The site on this GNAT-family acetyltransferase from Vibrio poses a mixed chemical problem. Hydrophobic patches lie among charges of both signs and loops with exposed backbone, so an antibody has to cover the greasy surface while supplying partners for the polar groups beside it.

Target sequence: MELVIPSMEQKSQFLDFYYDLADNDPDNADYYSLANESFSRYIKSLEDEEQGQNLRPQHVPCSHRWLCDSNSRIVGVIRIRHNISTPILEKFCGHIGYDIAPAYRNLGYATLMLGLGLKMASQLSIDSVLISADEDNFPSRKVIERNGGKLDTIVYSTEFESNIARYWIRT

Starting Fv: VH: EVQLVQSGGDLVQPGGSLRLSCAVSGFSFELFSMTWVRQAPGRGLEWVSLINGNGNTYYADSVKGRFTISRDNSKNTLYLQMNSLRVEDTAVYYCARLGIGKLFNNVMAYWGQGTLVTVSS VL: DIQMTQSPSALSASVGDRVTITCQASQDISFSVNWYQQKPGKAPKLLIYDFFKLHTGVPSRFSGGGSGTDFTFTISSLQPEDIATYYCHQDMRYPLTFGQGTKVELK

The predicted pose of the binder on its target:
Amino acid sequence: MELVIPSMEQKSQFLDFYYDLADNDPDNADYYSLANESFSRYIKSLEDEEQGQNLRPQHVPCSHRWLCDSNSRIVGVIRIRHNISTPILEKFCGHIGYDIAPAYRNLGYATLMLGLGLKMASQLSIDSVLISADEDNFPSRKVIERNGGKLDTIVYSTEFESNIARYWIRT
Amino acid sequence: EVQLVQSGGDLVQPGGSLRLSCAVSGFSFELFSMTWVRQAPGRGLEWVSLINGNGNTYYADSVKGRFTISRDNSKNTLYLQMNSLRVEDTAVYYCARLGIGKLFNNVMAYWGQGTLVTVSS
Amino acid sequence: DIQMTQSPSALSASVGDRVTITCQASQDISFSVNWYQQKPGKAPKLLIYDFFKLHTGVPSRFSGGGSGTDFTFTISSLQPEDIATYYCHQDMRYPLTFGQGTKVELK
Repeated sequence: MELVIPSMEQKSQFLDFYYDLADNDPDNADYYSLANESFSRYIKSLEDEEQGQNLRPQHVPCSHRWLCDSNSRIVGVIRIRHNISTPILEKFCGHIGYDIAPAYRNLGYATLMLGLGLKMASQLSIDSVLISADEDNFPSRKVIERNGGKLDTIVYSTEFESNIARYWIRT
Repeated sequence: EVQLVQSGGDLVQPGGSLRLSCAVSGFSFELFSMTWVRQAPGRGLEWVSLINGNGNTYYADSVKGRFTISRDNSKNTLYLQMNSLRVEDTAVYYCARLGIGKLFNNVMAYWGQGTLVTVSS
Repeated sequence: DIQMTQSPSALSASVGDRVTITCQASQDISFSVNWYQQKPGKAPKLLIYDFFKLHTGVPSRFSGGGSGTDFTFTISSLQPEDIATYYCHQDMRYPLTFGQGTKVELK
């Protein structure tokens, strides 16, 4: 298992990841729907975000990686925001977001992927990583805690219609 | 339910001043960027100004130096202070919240009802 | 500044017709195009965001697409309630800019 840089050569593998999400976890699939509409635009947008170029207003630079297994399947995706200088990032979303394809959940891949992502955050000079999960998302909270997450606070969000558990992880 | 309720539209003379208000509810106001868009009678939409959650402001060239966007997060209210008004500022003014659902982008997903500002002698 | 050149400025069509409106950006804006509908005396209403995504509650006869800097908005089968003015909008860079609008009327 390794984190790879998104590329055009992995189109079919990424679309398999997207279709698994769209069929089995559609609420989280929309984040990736541009890849299905125009894969080249999607890859360019990820490259631009990592370089801090052509950012939409109020967006921050963000590094994107895909977790690949030994069969070249994409089992998960992770994004590391270079800073959390916007109110929504600072309060709720934090530095790191990730998704595991439904077919590959509960196999320890989220814990592995977050560990690899924290090494990347350290390379970006992020000494303390903010990461969050819904209060009742016990699998995600366990993933964070297994990676050394320390609960900061639980805050209610009308925007997410849930209580958000906020964690800090030192890199 | 997201609601944006506007007030402050009036008839004013050229060179006059007016403050528009946009009272919001149904979301955590402090997290979202807010914008003003205007539409002169019989004309298209023109973006006027934007204030983000961090308080940074942006203006169209046509209003820069004359208009000031501001927000009071404790009152959930967006303002547009318009000074040195000109006849060409005559329009319906809309406030809007940027972002759709849980997505925080610059899409104008929620709009106020509009308020008419008329500048004439 | 990014200019959004919308065409046509007006069109007439019959109920059931396919309607296509185009919007050209003066520079690369990736996917950052949105489409609004406005009826007389009403605020604009978001239909399409990120050039292809349908806003919640918008009928599936509305769609968006694009190639390069040319973006399209399509009504697959025009209905009487679709009579309105339509605007494209870019949200990539300040100043945020709209196309000049396309008025859609019944033939």

Numbering is sequential along each chain; antibody residues carry VH or VL, and unprefixed residues are the target's. All structures and effects on binding here are computational predictions, not measurements.

In the starting model, VH covers P87, I88 and F92 and reaches E159. VL lies against the helical stretch from D30 to S45, and both chains meet the loop from N54 to H59. Each variant is built on and compared with the reference, the best design so far.

## VH L31P + VL D50Q

VH L31 rests against P87, I88, F92 and E159, while VL D50 forms a salt bridge with R56. Binding after these swaps is predicted to be worse than that of the reference, still the starting design.

The proline keeps the hydrophobic contacts but leaves E159, which gains a salt bridge from VH R97. The glutamine finds no lasting partner. Losing a countercharge for R56 is a plausible cost, though proline may contribute too.

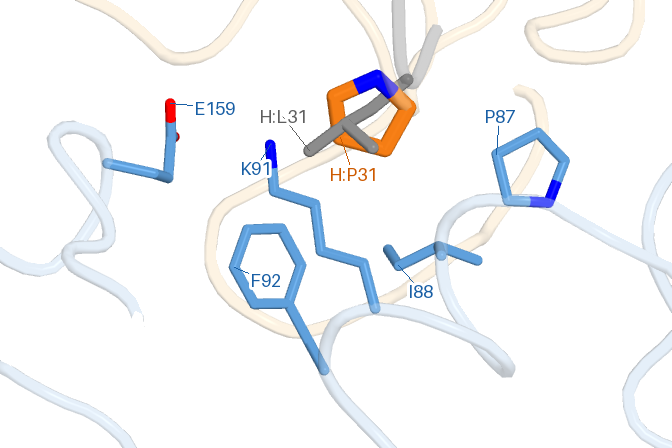
VH L31P beside P87, I88, K91, F92 and E159, with the old side chain gray, the new one orange and target residues blue. The close-ups each come from a single predicted structure, whose polar contacts are dashed; the description keeps to bonds found in a majority of the models.

## VH N52D + VH L103I

VH N52 lies against Q58, and VH L103 only grazes D30. This variant's affinity is estimated to be far higher than the reference's, and it becomes the new reference.

Both new residues touch the target much as the old ones did, and some neighbouring contacts even lapse, including the VH S28 hydrogen bond to T158. The contacts don't explain the gain, and neither swap can be credited separately.

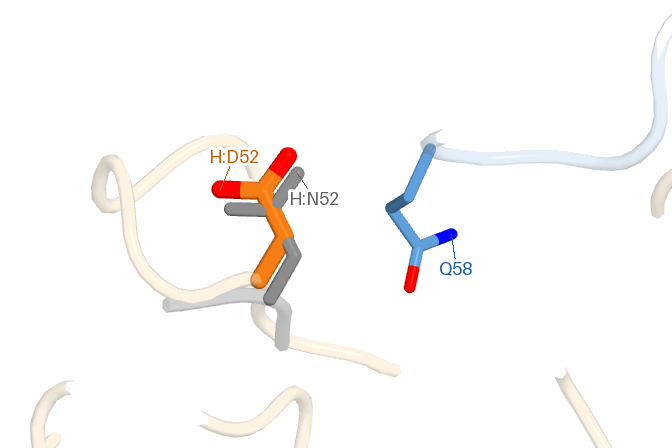
VH N52D beside Q58.

## VH N54H + VL R93M

VH N54 hydrogen-bonds to the backbone of S85, and VL R93 to the target's N54. Taken together, the swaps appear binding-neutral in the prediction, and neither is kept.

Histidine preserves the backbone bond and adds contact with T86 and P87, while methionine merely brushes P57. Either both positions are tolerant or a gain and a loss cancel.

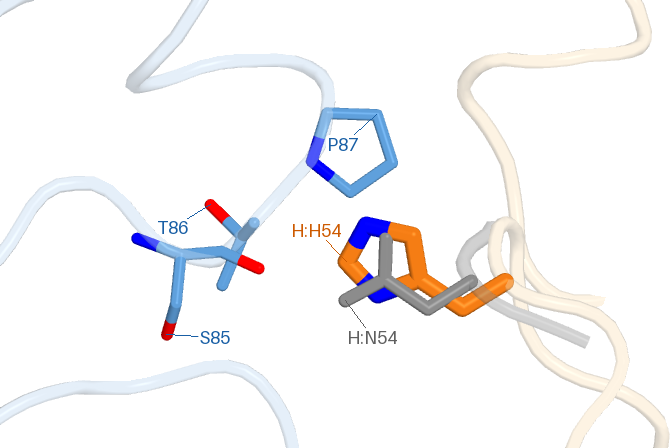
VH N54H beside S85, T86 and P87.

## VL M92D

Aspartate replaces VL M92, which leans on the target's N54. The predicted outcome is a large decline in binding.

The aspartate hardly reaches L55 and P57. VH D52 loses Q58, and VH N106 trades its hydrogen bond to the P57 backbone for simple contact. A short, charged side chain next to VL D91 probably pays for shedding water without finding a partner, unsettling the hold on this loop.

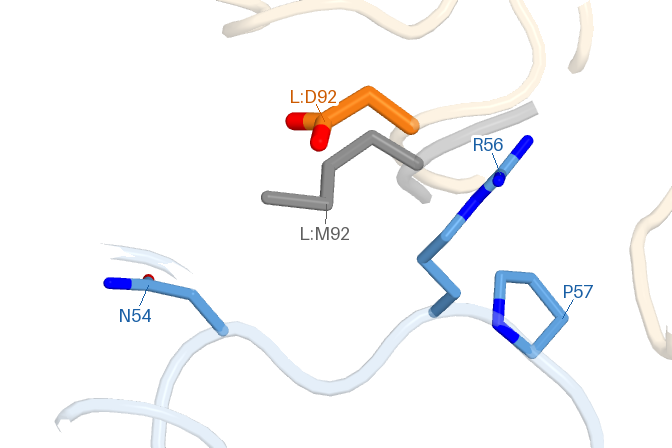
VL M92D beside N54, R56 and P57.

## VH L31F

In the current reference, VH L31 contacts P87, I88, K91 and F92. With phenylalanine there, the interaction is predicted to weaken.

The ring touches the same residues, but the salt bridge from VH E30 to K91 and the VH N106 bond to the P57 backbone disappear. Small gains at T158 and P87 apparently don't compensate. I read this as a patch that fits leucine and takes a ring only by shifting its neighbours.

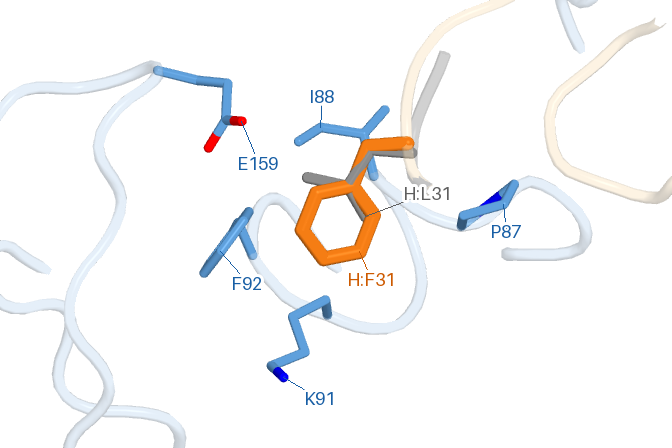
VH L31F beside P87, I88, K91, F92 and E159.

## VH L31P + VL F31S

These swaps replace VH L31, on the patch around I88, and VL F31, which covers L34 and R56. The bottom line is poorer predicted binding.

Proline now only skims P87 and I88, and serine makes glancing contact with L34, R41 and R56. A salt bridge appears between VL D28 and K44, but the thinner hydrophobic cover on both chains probably outweighs it.

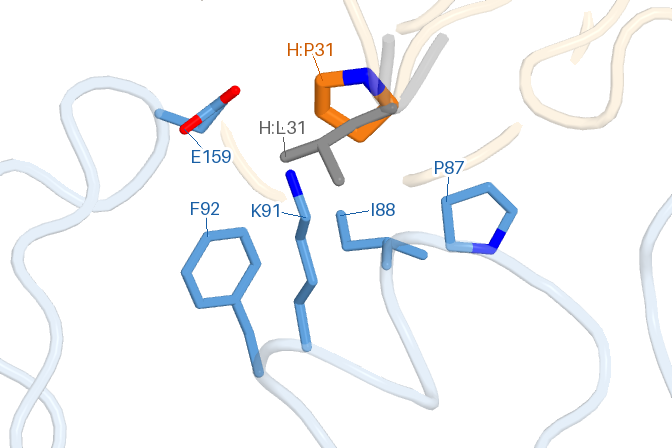
VH L31P beside P87, I88, K91, F92 and E159.

## VH D52N + VL Y94H

VH D52, against Q58, returns to asparagine, and histidine replaces VL Y94, which lies on P57. Binding is predicted to be far worse than the reference's.

No reliable bound structure emerges, so there are no new contacts to read. Tyrosine rings often sit well on proline, and a smaller, more polar histidine might do so less well, but the reversion could equally be responsible.

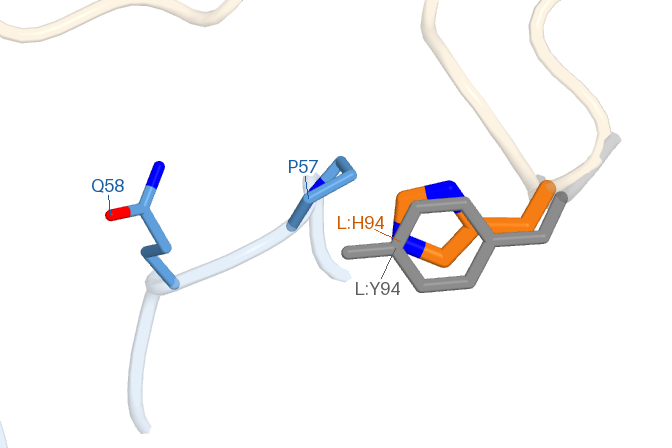
VL Y94H beside P57 and Q58.

## VL D91W

VL D91 forms a salt bridge with R56. The tryptophan variant's affinity is estimated to be lower than the reference's.

The indole settles against R56 and P57 but offers no negative charge. Meanwhile R41 loses its contacts with VL S30, VL F51 and VL G68 and pairs with VL D28 instead. Added bulk seems a poor exchange for the ion pair, and may displace VL along the helix.

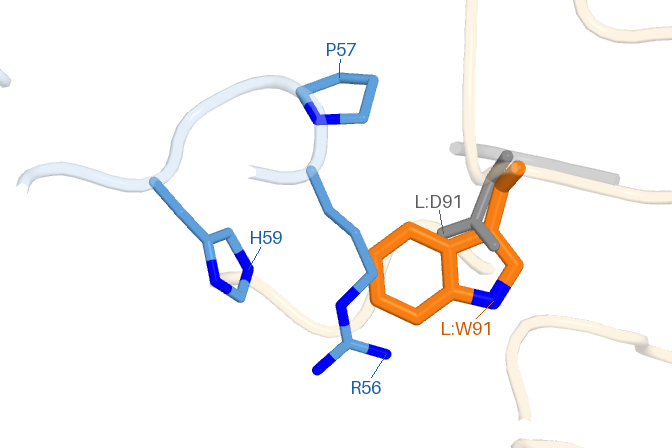
VL D91W beside R56, P57 and H59.

## VL M92Q

Here glutamine replaces VL M92, whose contact is with the target's N54. On its own, the swap is predicted to favor binding, and this variant becomes the reference.

The amide hydrogen-bonds to the N54 backbone. Glutamine has roughly methionine's reach and a polar but uncharged tip, which likely explains why it finds a partner where the shorter, charged aspartate does not.

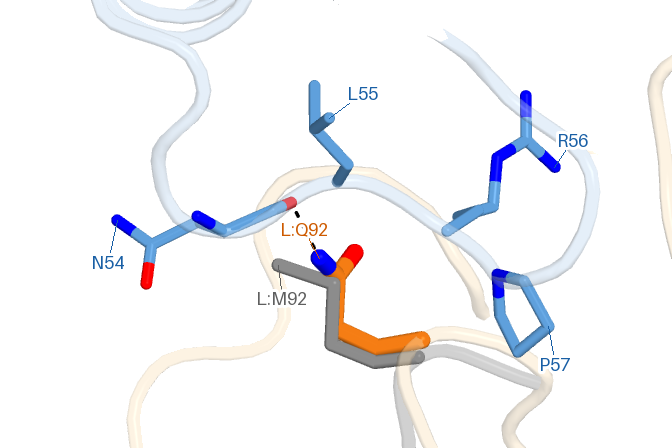
VL M92Q beside N54, L55, R56 and P57.

## VH K102R

Arginine replaces VH K102, which lies along F160. The predicted outcome is essentially no change in binding, so lysine stays.

Arginine makes the same contact. Both offer a long aliphatic stem with a positive tip, and the guanidinium group apparently adds nothing useful here.

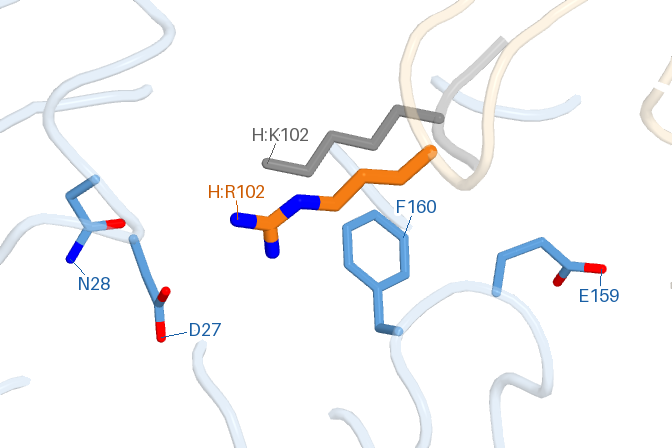
VH K102R beside D27, N28, E159 and F160.

## VH L31I + VL F31L

VH L31 sits on P87, I88 and F92, and VL F31 on L34 and R56. In this variant the modelled interaction is weakened.

Isoleucine retains the patch and adds E159. The new VL leucine keeps L34 but exchanges R56 for R41, and the backbone bonds from VL S30 and VL G68 to R41 vanish. Losing an aromatic face against R56 is a reasonable suspect, although the branched isoleucine can't be excluded.

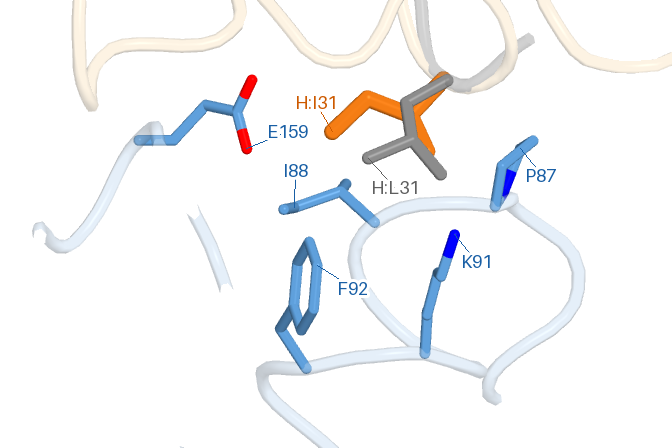
VH L31I beside P87, I88, K91, F92 and E159.

## VH F27Y + VH S33R

Both old residues are marginal contacts, VH F27 with E159 and VH S33 with Q58. The prediction comes down to much poorer binding.

Tyrosine reaches T158 and arginine presses against Q58, but VH S28 loses its hydrogen bonds to E159 and VH E30 its salt bridge to K91. The added bulk of one or both probably moves CDR-H1 off its polar anchors.

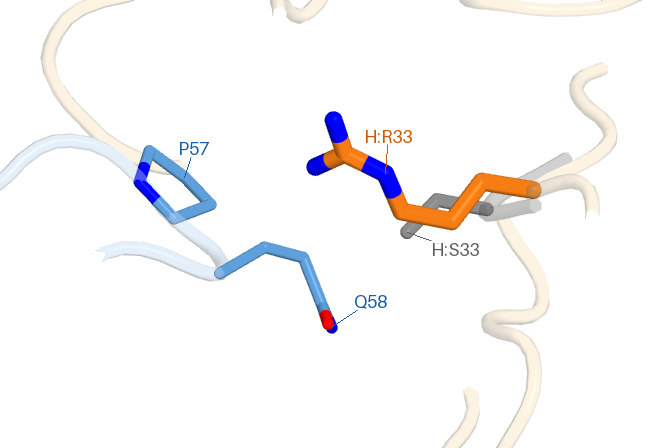
VH S33R beside P57 and Q58.

## VL F31Y

This swap adds a hydroxyl to VL F31, the ring over L34 and R56. Predicted binding is on par with that of the reference, which is retained.

Tyrosine keeps both contacts, and hydrogen bonds appear from VL S32 to R56 and from VH S33 to Q58, without evident benefit. Alongside the serine and leucine variants, this suggests that the ring is what matters.

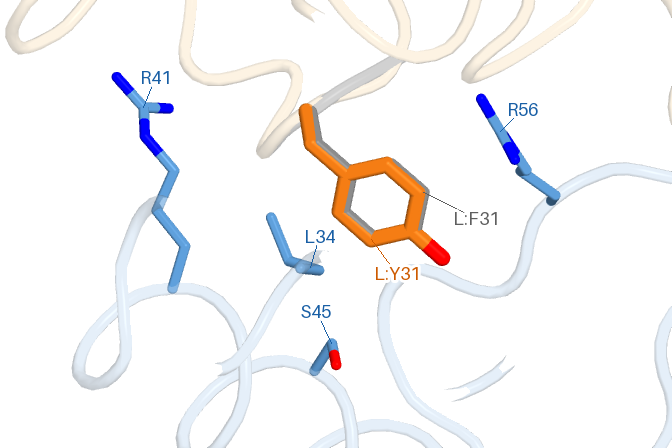
VL F31Y beside L34, R41, S45 and R56.

## VL F52N

VL F52 spreads across S33, L34 and E37 on the helix. The asparagine variant's affinity is estimated to fall below the reference's.

Asparagine only brushes E37. Nearby, VL F31 slips from R56 to R41, which gains VL D28 but loses VL S30 and VL F51. A small amide presumably can't cover this surface, leaving VL less well seated.

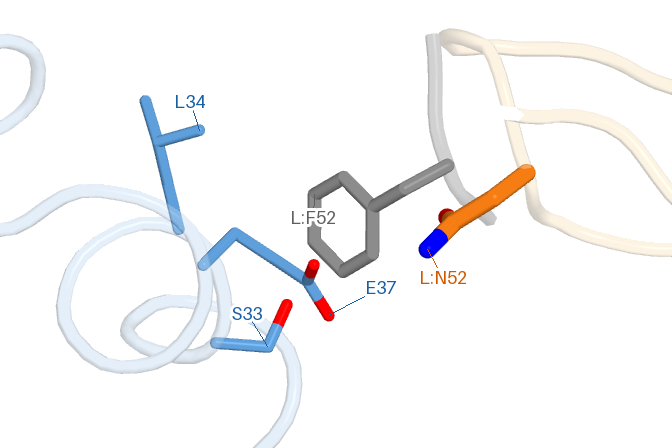
VL F52N beside S33, L34 and E37.

## VH K102L + VL Q92W

VH K102 contacts F160, and VL Q92 bonds to the backbone of the target's N54. As a pair, these swaps are predicted to disfavor binding.

Leucine touches I88, E159 and F160, and tryptophan lies against N54 and R56. Yet the bond to the N54 backbone is gone, as are those from VH N106 to P57 and VL S30 to R41. Broader contact apparently doesn't repay the lost hydrogen bonds, though removing lysine's charge may also matter.

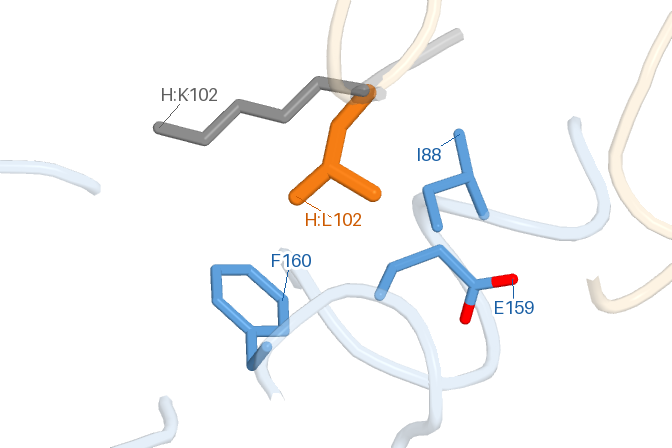
VH K102L beside I88, E159 and F160.

## VH N106V + VL K53D

Valine replaces VH N106, which hydrogen-bonds to the P57 backbone, and aspartate replaces VL K53, the salt-bridge partner of D30. The computed outcome is a steep decline in binding.

Valine touches P57, but its side chain can't hydrogen-bond. Aspartate only grazes S33 and would be expected to repel D30. Contacts from VH D52 to Q58, VH K102 to F160 and VL G68 to R41 also go. Either swap could start this wider disturbance.

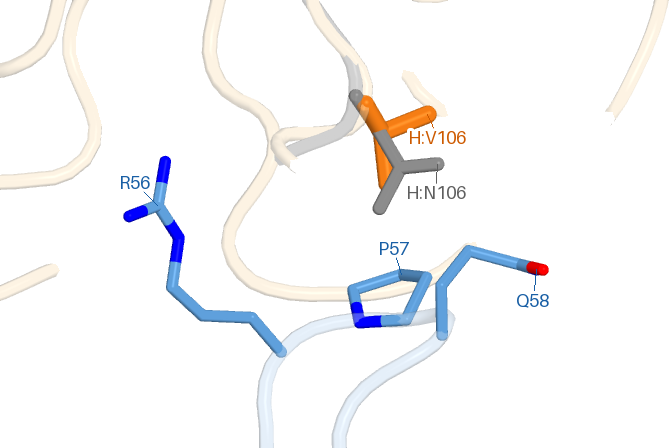
VH N106V beside R56, P57 and Q58.

## VL R93I

In the current reference, VL R93 makes only fleeting contact with the target's N54 and P57. With isoleucine, the interaction is predicted to be preserved, and the reference stands.

Isoleucine has no persistent contact with the target. Together with the earlier methionine variant, this suggests that the position contributes little.

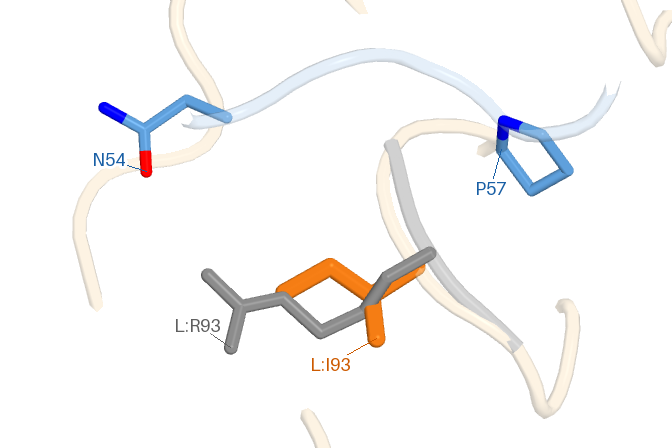
VL R93I beside N54 and P57.

## The resulting design

The best design overall carries VH N52D + VH L103I + VL M92Q. It is predicted to bind far better than the start, with a confidently modelled interface.

Final Fv: VH: EVQLVQSGGDLVQPGGSLRLSCAVSGFSFELFSMTWVRQAPGRGLEWVSLIDGNGNTYYADSVKGRFTISRDNSKNTLYLQMNSLRVEDTAVYYCARLGIGKIFNNVMAYWGQGTLVTVSS VL: DIQMTQSPSALSASVGDRVTITCQASQDISFSVNWYQQKPGKAPKLLIYDFFKLHTGVPSRFSGGGSGTDFTFTISSLQPEDIATYYCHQDQRYPLTFGQGTKVELK

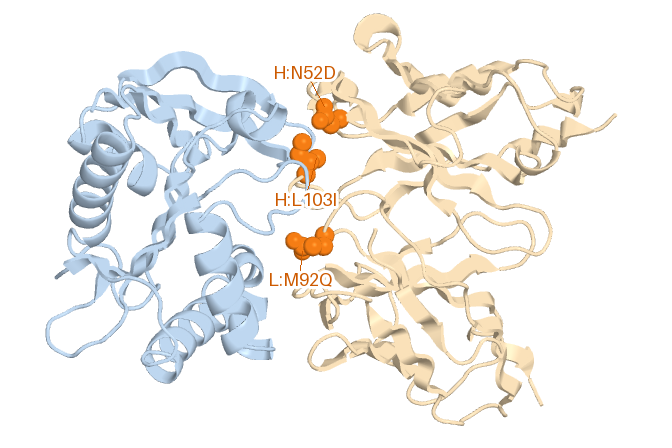
The final complex, with the target pale blue, the binder pale orange and side chains that differ from the start as orange spheres.

## What this target wants

Around the N54 to H59 loop, the predictions favor well-placed polar groups: acids at VL 50 and VL 91 for R56, and neutral amides at VL 92 and VH 106 for the backbone. They also favor keeping VL Y94 on P57, and VH D52 together with VH I103. Of these positions, only VL 91 and VL 92 are tested singly.

The hydrophobic surfaces appear to prefer leucine at VH 31 for P87, I88 and F92, and aromatic rings at VL 31 and VL 52 around L34. At the edges, the favored models keep VH S28 on E159, VH E30 on K91, VL K53 on D30 and the VL backbone bonds to R41. There seems to be latitude at VL 93, for lysine or arginine at VH 102, and for phenylalanine or tyrosine at VL 31.

The predictions argue against acids at VL 92 or facing D30, shrinking the rings over the helix, crowding CDR-H1, and trading a salt bridge or backbone hydrogen bond for bulk.